The target is a histidine-containing phosphotransfer (HPt) domain protein from Treponema, or possibly just one domain of it. The site is mostly helical, mixing hydrophobic side chains with several acidic ones.

Target sequence: MKIYDRQSALELVDNDEDLLSILVDSFLTENKFERPVLENLIACGKMTEAASYVHATKGAARQLCMEKLKASGQALEDVLRGKTGGDIPALINQMFSDYEEAHSVIK

The binder is a nanobody, which starts as: EVQLVESGGGLVQPGGSLTLSCAASGFTIINFYLAWYRQAPGKKRELVAYIRTDGGTRYMKSVKGRFTISRDNAKNSVYLQMNSLRAEDTAVYYCAAINTSTPLRYWGQGTLVTVSS

Folding the sequences together gives this model.
């Protein structure tokens, strides 16, 4: 799975390099995905809100063709929504690892 | 009806200045990135500058230091102050509003800027 599939992301925006650069800037500066926020939502039993928080970052990953982050985001979201079972602490670790990797690579 | 309407284009001598304006109607610009693109005859449309919802700005290399993009959310408008104009700045200038969550873009009709002696 790719960290950032730039060619596929470019195709989604009809090969508009400038628009892709704007979306990259938006991901780097406005996608606030913070571990303490997610963990607090879960600790407070706010599972729907936690899933929505994860969903927003998964959506940004899908838009930029960040396959690893999209996949780990989907796995965590499914557990938080009760669609599957899973090790929530391990899934959180994986998603934040993939998020930080994506953030580092697209700079 | 969603519209972006540019104004302020015209003929100017090299070294001169122009201010372009773009008024939005049918939507509020507060949650949109706002951009100016330009297209010279026979060339691809290119991004000139954009301004984020938080007010942060980015410029293409050839205009940095000469052009200033700004937004006025209360007037639902975006501006491009163009100083030290050169012949190479001659183009039709387009205003765009970009929702970065859905990459939805609205476009204006364009305003012509001609830099010539």
């Amino acid at each position: 799975m790719k960290i950032y599939d730039r060619q596929s992301a470019l195709e989604l925006v009809d090969n508009d390099e400038d628009l892709l650069s704007i979306l990259v800037d938006s991901f780097l500066t406005e996608n606030k995905f913070e571990r303490p926020v997610l963990e607090n939502l879960i600790a407070c039993g706010k599972m729907t809100e936690a899933a929505s928080y994860v969903h927003a970052t998964k959506g940004a990953a899908r838009q930029l063709c960040m396959e690893k982050l999209k996949a780990s985001g989907q796995a965590l979201e499914d557990v938080l929504r009760g669609k599957t079972g899973g090790d929530i602490p391990a899934l959180i670790n994986q998603m934040f690892s993939d998020y930080e990797e994506a953030h580092s690579v697209i700079k | 009806e969603v519209q972006l309407v540019e104004s302020g284009g015209g003929l100017v001598q090299p070294g001169g200045s122009l201010t372009l304006s773009c008024a939005a109607s049918g939507f509020t610009i507060i949650n949109f990135y706002l951009a100016w693109y330009r297209q010279a005859p026979g060339k691809k449309r290119e991004l000139v500058a954009y301004i984020r919802t938080d007010g942060g700005t980015r410029y293409m290399k050839s205009v940095k230091g000469r052009f200033t993009i700004s937004r006025d959310n209360a007037k639902n408008s975006v501006y491009l102050q163009m100083n030290s104009l050169r012949a190479e700045d001659t183009a039709v200038y387009y205003c765009a509003a970009i929702n970065t969550s859905t990459p939805l873009r609205y476009w204006g009709q364009g305003t012509l800027v001609t830099v010539s002696s």

None of these binders has been made or tested, so all structures and outcomes are computed. Numbering runs sequentially along each chain, without an antibody scheme.

In the starting design, our first running best, CDR1's Tyr33 lies against target Ile22, Ser26 and Glu30. From CDR2, Tyr50, Arg52 and Arg58 converge on target Asp25, while Thr53 hydrogen-bonds to Glu30. CDR3 reaches target Asp16, Leu19, Leu23, Ser26 and Gln63.

The first candidate, Tyr33Arg with Arg52Tyr, is predicted to bind far worse. It removes the binder's Tyr33, which hydrogen-bonds to target Glu30, and Arg52, which forms a salt bridge with Asp25. No reliable placement emerges for the variant, so the loss of these interactions is only a plausible cause.

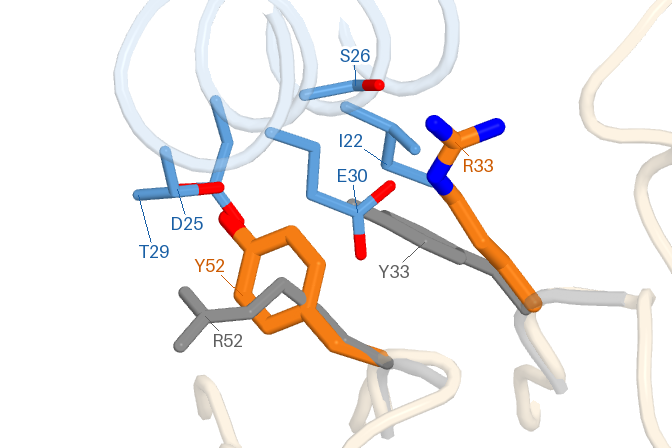
Tyr33Arg and Arg52Tyr overlaid on the earlier pose near target Asp25 and Glu30, with old side chains gray, new ones orange and target residues blue. Only one of the repeated predictions is pictured each time, with dashes for its possible hydrogen bonds; a bond that most other predictions lack is treated as absent in the text.

In the Tyr50His and Arg52Asn candidate, predicted recognition is much poorer than in the running best. The original residues give target Asp25 a hydrogen bond and a salt bridge. Their replacements are shorter, and asparagine is uncharged, so they may serve the carboxylate poorly, though the pose is too uncertain to tell.

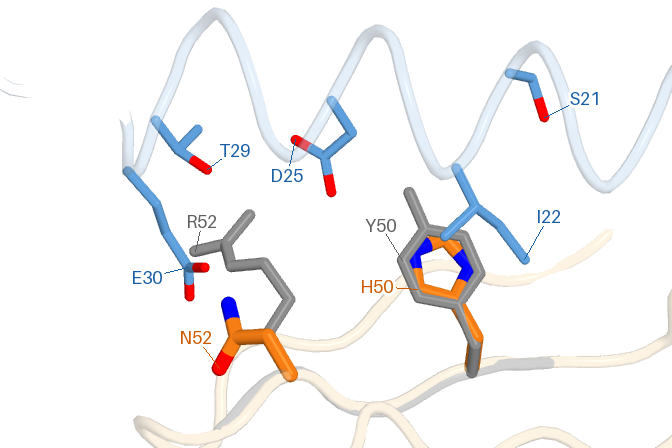
Tyr50His and Arg52Asn overlaid on the earlier pose near target Ile22, Asp25 and Thr29.

With Tyr33Phe and Thr100His in place, the modelled target is engaged better, making this the running best. Binder Phe33 loses the hydrogen bond to target Glu30 but keeps its packing and adds Asp25. His100 leaves target Leu23, reaches Phe27 and Glu30, and hydrogen-bonds to Ser26 and Asn31. The wider coverage may outweigh the loss of binder Arg58's salt bridge, but neither mutation can claim the gain alone.

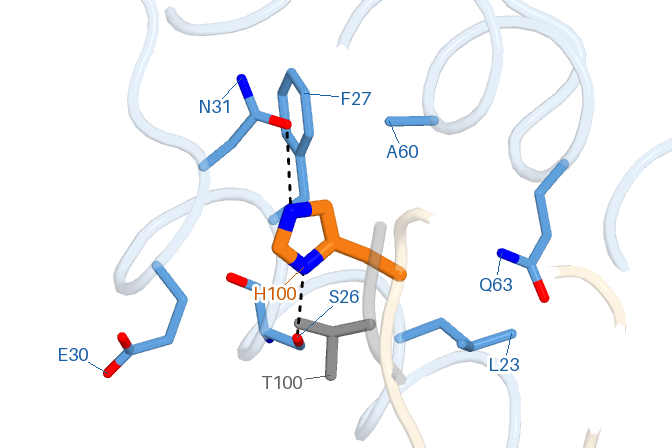
Thr100His near target Ser26, Phe27 and Asn31, with the old binder overlaid on the new pose.

The His100Leu and Ser101Phe candidate is expected to bind better, and both mutations carry forward. Binder Leu100 exchanges histidine's side-chain hydrogen bonds for packing against target Leu23, Ala60 and Leu64, while retaining Ser26 and Phe27. Where Ser101 only grazed the surface, Phe101 rests on target Glu30, Ala56 and Ala60. Together they appear to bury a largely nonpolar patch.

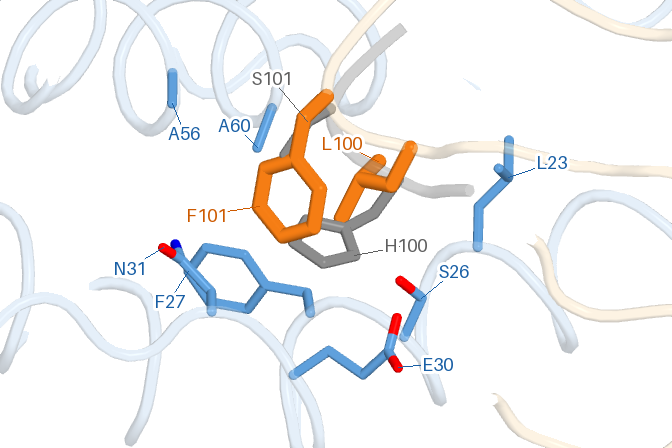
His100Leu and Ser101Phe beside target Leu23, Phe27, Ala56 and Ala60.

In the Tyr50Phe and Arg52Lys candidate, computed recognition is far poorer. The mutations look conservative, yet both positions let go of target Asp25. Binder Phe50 has no hydroxyl to offer it, Lys52 pairs with target Glu30 instead, and the pose shifts, with Leu100 losing target Ser26 and Phe27. The Asp25 contacts may help hold the whole nanobody in register.

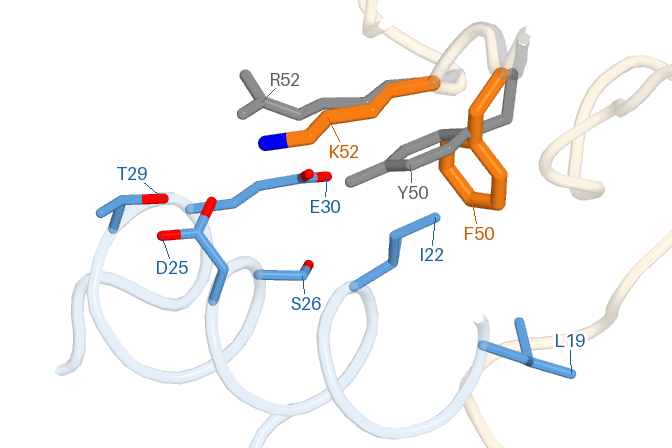
Tyr50Phe and Arg52Lys near target Asp25 and Glu30, with the old binder overlaid on the new pose.

With Leu100Thr and Phe101Leu, predicted engagement falls far below the running best. Binder Thr100 hydrogen-bonds to target Ser26 but no longer reaches Phe27, Ala60 or Leu64, and Leu101 merely brushes Gln63. The smaller side chains seem to leave the nonpolar patch uncovered.

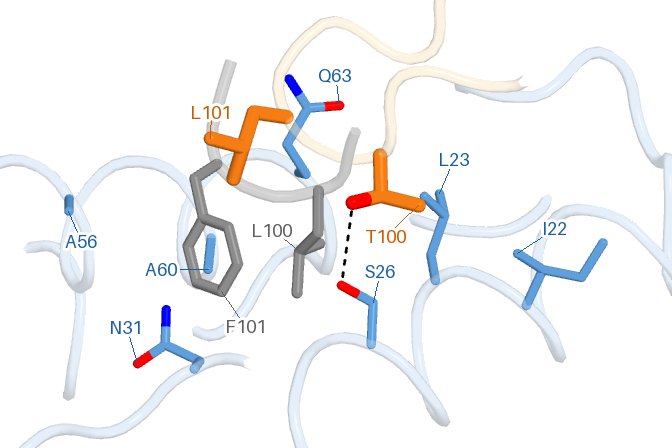
Leu100Thr and Phe101Leu beside target Leu23, Ser26, Ala60 and Gln63.

The Asp54Asn and Asn99Thr candidate is predicted to bind worse. Binder position 54 has no lasting target contact before or after, and position 99 just skims the surface. Elsewhere, Phe101 loses target Glu30 and Arg105 loses target Leu23, but the mutated residues' own contacts do not explain the result.

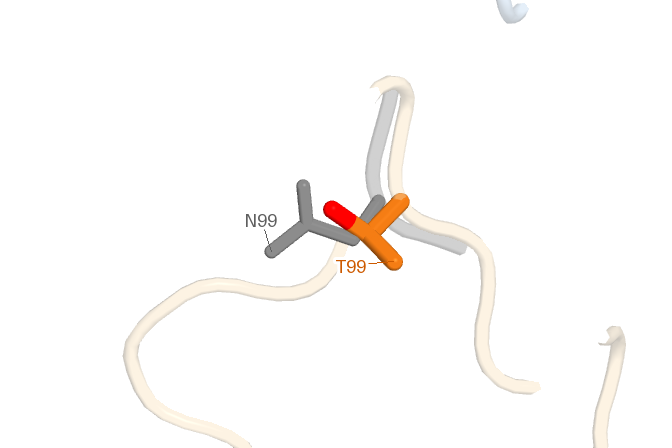
Asn99Thr, with no target residue near enough to draw.

In the Arg52Leu and Asn99Leu candidate, modelled recognition is much poorer. Leucine cannot reproduce binder Arg52's salt bridge to target Asp25, whereas Asn99 had little contact to lose. That makes position 52 the likelier culprit, although the mutations come together and yield no dependable pose.

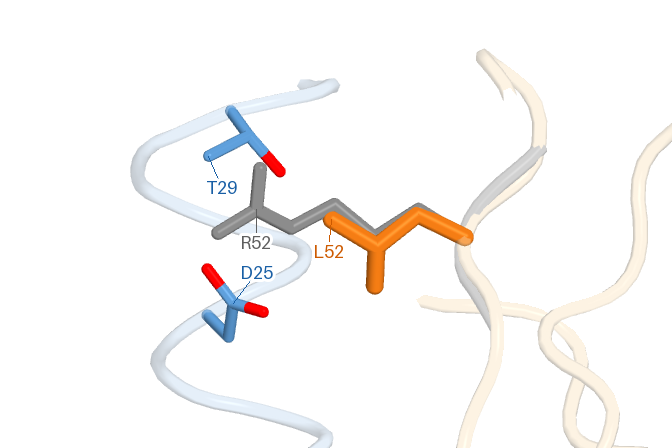
Arg52Leu overlaid on the earlier pose near target Asp25 and Thr29.

With Tyr50Ile alone, the target is predicted to be engaged far worse. Binder Ile50 still touches target Ile22 but loses both the packing and the hydrogen bond to Asp25. The nanobody shifts, and its Arg52 forms a salt bridge with target Glu30. Hydrophobicity is apparently insufficient at position 50, where tyrosine supplies both a long, flat ring and a polar tip.

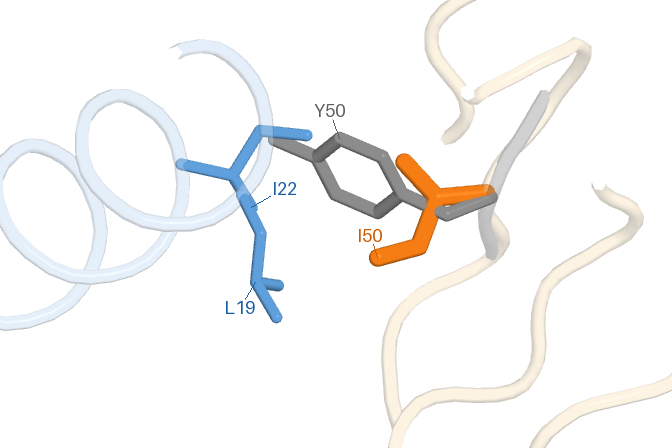
Tyr50Ile near target Leu19 and Ile22, with the old binder overlaid on the new pose.

The Phe33Tyr and Phe101Leu candidate is expected to bind far worse. It adds a hydroxyl to the binder ring lying on target Ile22, Asp25, Ser26 and Glu30, and removes the ring covering Ala56 and Ala60. The resulting pose is unreliable, and either mutation could be responsible.

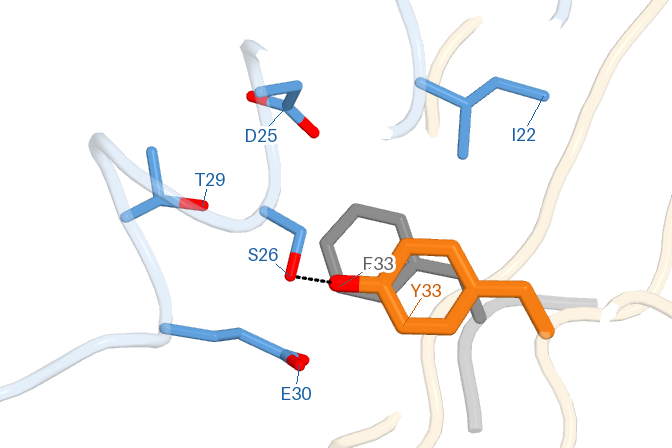
Phe33Tyr beside target Ile22, Asp25, Ser26 and Glu30.

In the Arg52Tyr and Arg105Gln candidate, computed recognition drops steeply. In the running best, Arg52 pairs with target Asp25, while Arg105 lies against target Leu23 and hydrogen-bonds to Gln63. The variant cannot be placed with confidence, but its result fits the other replacements of Arg52.

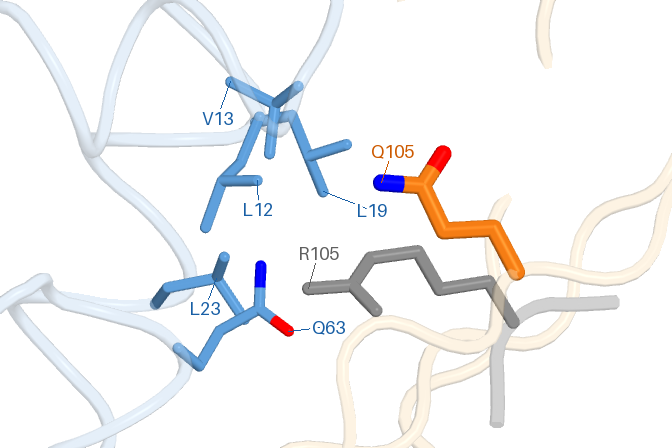
Arg105Gln beside target Leu19, Leu23 and Gln63.

With Phe33Tyr and Leu34Met in place, predicted engagement is far worse, and no convincing pose appears. Binder Leu34 makes no consistent target contact, so suspicion falls on the well-packed position 33. An indirect effect of methionine on the nanobody's structure remains possible.

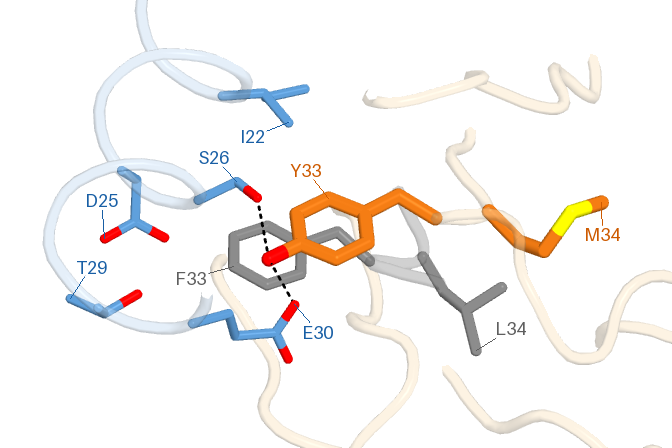
Phe33Tyr and Leu34Met near target Ile22, Ser26 and Glu30.

The Phe33Tyr and Asn99Leu candidate binds far worse in the model. Binder Tyr33 hydrogen-bonds to target Glu30, but its packing shrinks to Ile22, and Leu99 finds no stable contact. Binder Thr53 also loses its own bond to Glu30. The new hydroxyl may be satisfied at its neighbours' expense.

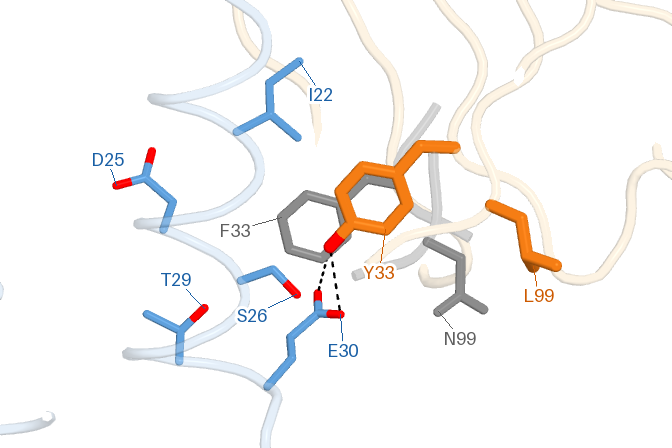
Phe33Tyr and Asn99Leu, shown with target Ile22, Asp25 and Glu30.

In the candidate carrying only Phe33Tyr, predicted recognition is far poorer. Phenylalanine's fit against target Ile22, Asp25, Ser26 and Glu30 gives way to an uncertain pose. The hydroxyl alone therefore does the damage, perhaps through crowding or the cost of burying a polar group. The starting design accommodates tyrosine here, so the size of the penalty may depend on the altered CDR3.

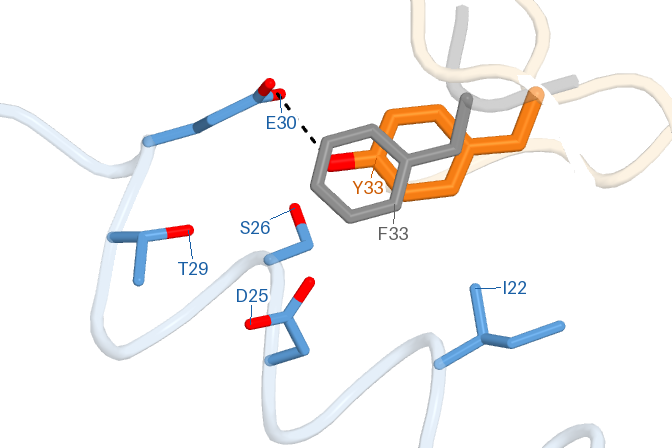
Phe33Tyr near target Ile22, Asp25, Ser26 and Glu30.

With Ile98Leu and Arg105Leu, the modelled target is engaged better, and this becomes the running best. Binder Leu98 keeps target Ile22 but drops Leu19, while Leu105 gives up Leu23 and Gln63 and only grazes Leu19. Elsewhere, binder Tyr37 gains a hydrogen bond to the target's Leu19 backbone, and Leu100 adds packing on Gln63. This mix of gains and losses does not clearly explain the improvement.

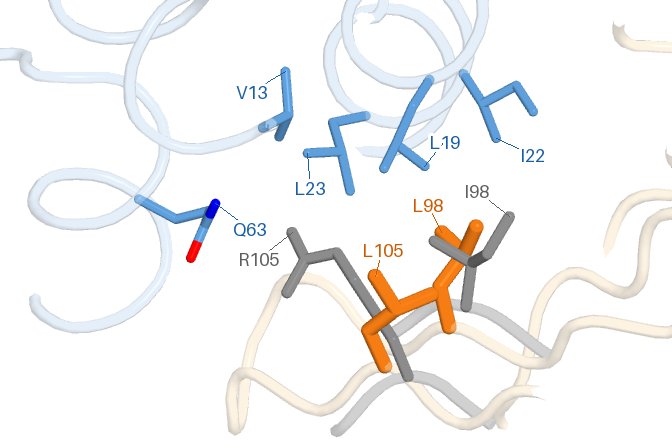
Ile98Leu and Arg105Leu beside target Leu19, Ile22, Leu23 and Gln63.

The Phe101Trp candidate is predicted to bind better and takes over as the running best. Binder Trp101 keeps phenylalanine's contacts with target Glu30, Lys32, Ala56 and Ala60, extends to Phe27 and Thr57, and adds hydrogen bonds to Ser26 and Glu30. The larger indole ring, with its NH donor, seems well suited to a nonpolar patch with a polar rim.

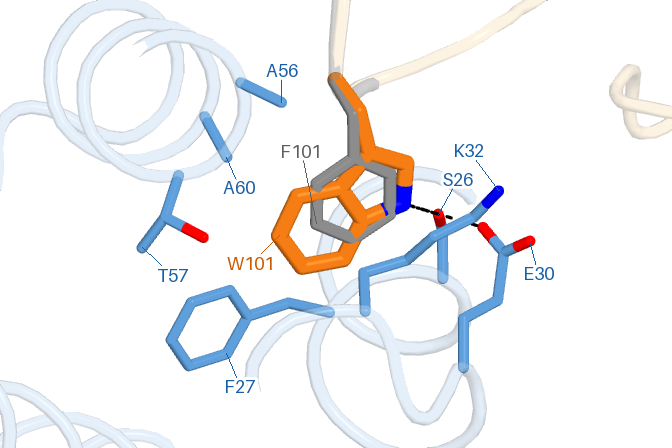
Phe101Trp among target Ser26, Phe27, Glu30, Ala56 and Thr57.

In the Phe33Asp and Tyr50Phe candidate, computed recognition is far poorer than in the running best. Binder Asp33 puts a negative charge where a ring lay against target Asp25 and Glu30, and Phe50 lacks the hydroxyl that bonded to Asp25. Repulsion and lost contacts are both plausible, but there is no trustworthy pose to check them against.

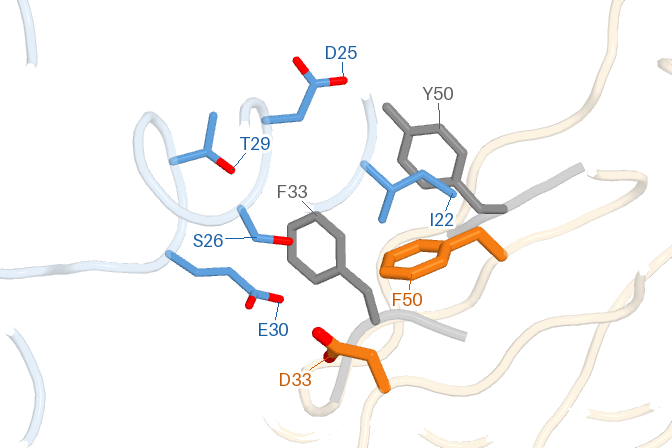
Phe33Asp and Tyr50Phe near target Ile22, Asp25 and Glu30.

The best design overall carries Tyr33Phe, Ile98Leu, Thr100Leu, Ser101Trp and Arg105Leu. It is predicted to bind far better than the start, with a confidently modelled interface.

Its sequence is: EVQLVESGGGLVQPGGSLTLSCAASGFTIINFFLAWYRQAPGKKRELVAYIRTDGGTRYMKSVKGRFTISRDNAKNSVYLQMNSLRAEDTAVYYCAALNLWTPLLYWGQGTLVTVSS

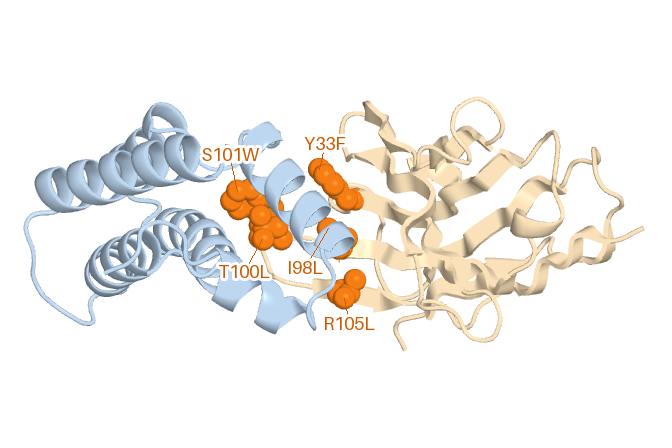
The whole final complex, with the target pale blue, the binder pale orange and side chains that differ from the start as orange spheres.

The predictions favor a binder that covers this target's nonpolar patch while holding on to the neighbouring acids. In CDR3, that means leucine at 100 against target Leu23, Phe27, Ala60 and Leu64, and a large aromatic at 101, preferably tryptophan, which can both pack and hydrogen-bond. Leucines at binder positions 98 and 105 are favored as a pair, for less clear reasons.

Around target Asp25, the predictions favor the binder's Tyr50 as a hydrogen-bond donor and Arg52 as a charge partner, although Arg52 is never mutated alone. Binder Phe33 supplies a plain aromatic ring across target Ile22, Asp25, Ser26 and Glu30, supported by Thr53 at Glu30 and framework Leu47 at Asp18 and Ile22. The mutations to avoid, on this computed evidence, are those that add a hydroxyl or a negative charge at 33, shrink 100 and 101 together, or cost 50 and 52 their hold on target Asp25, however conservative they look.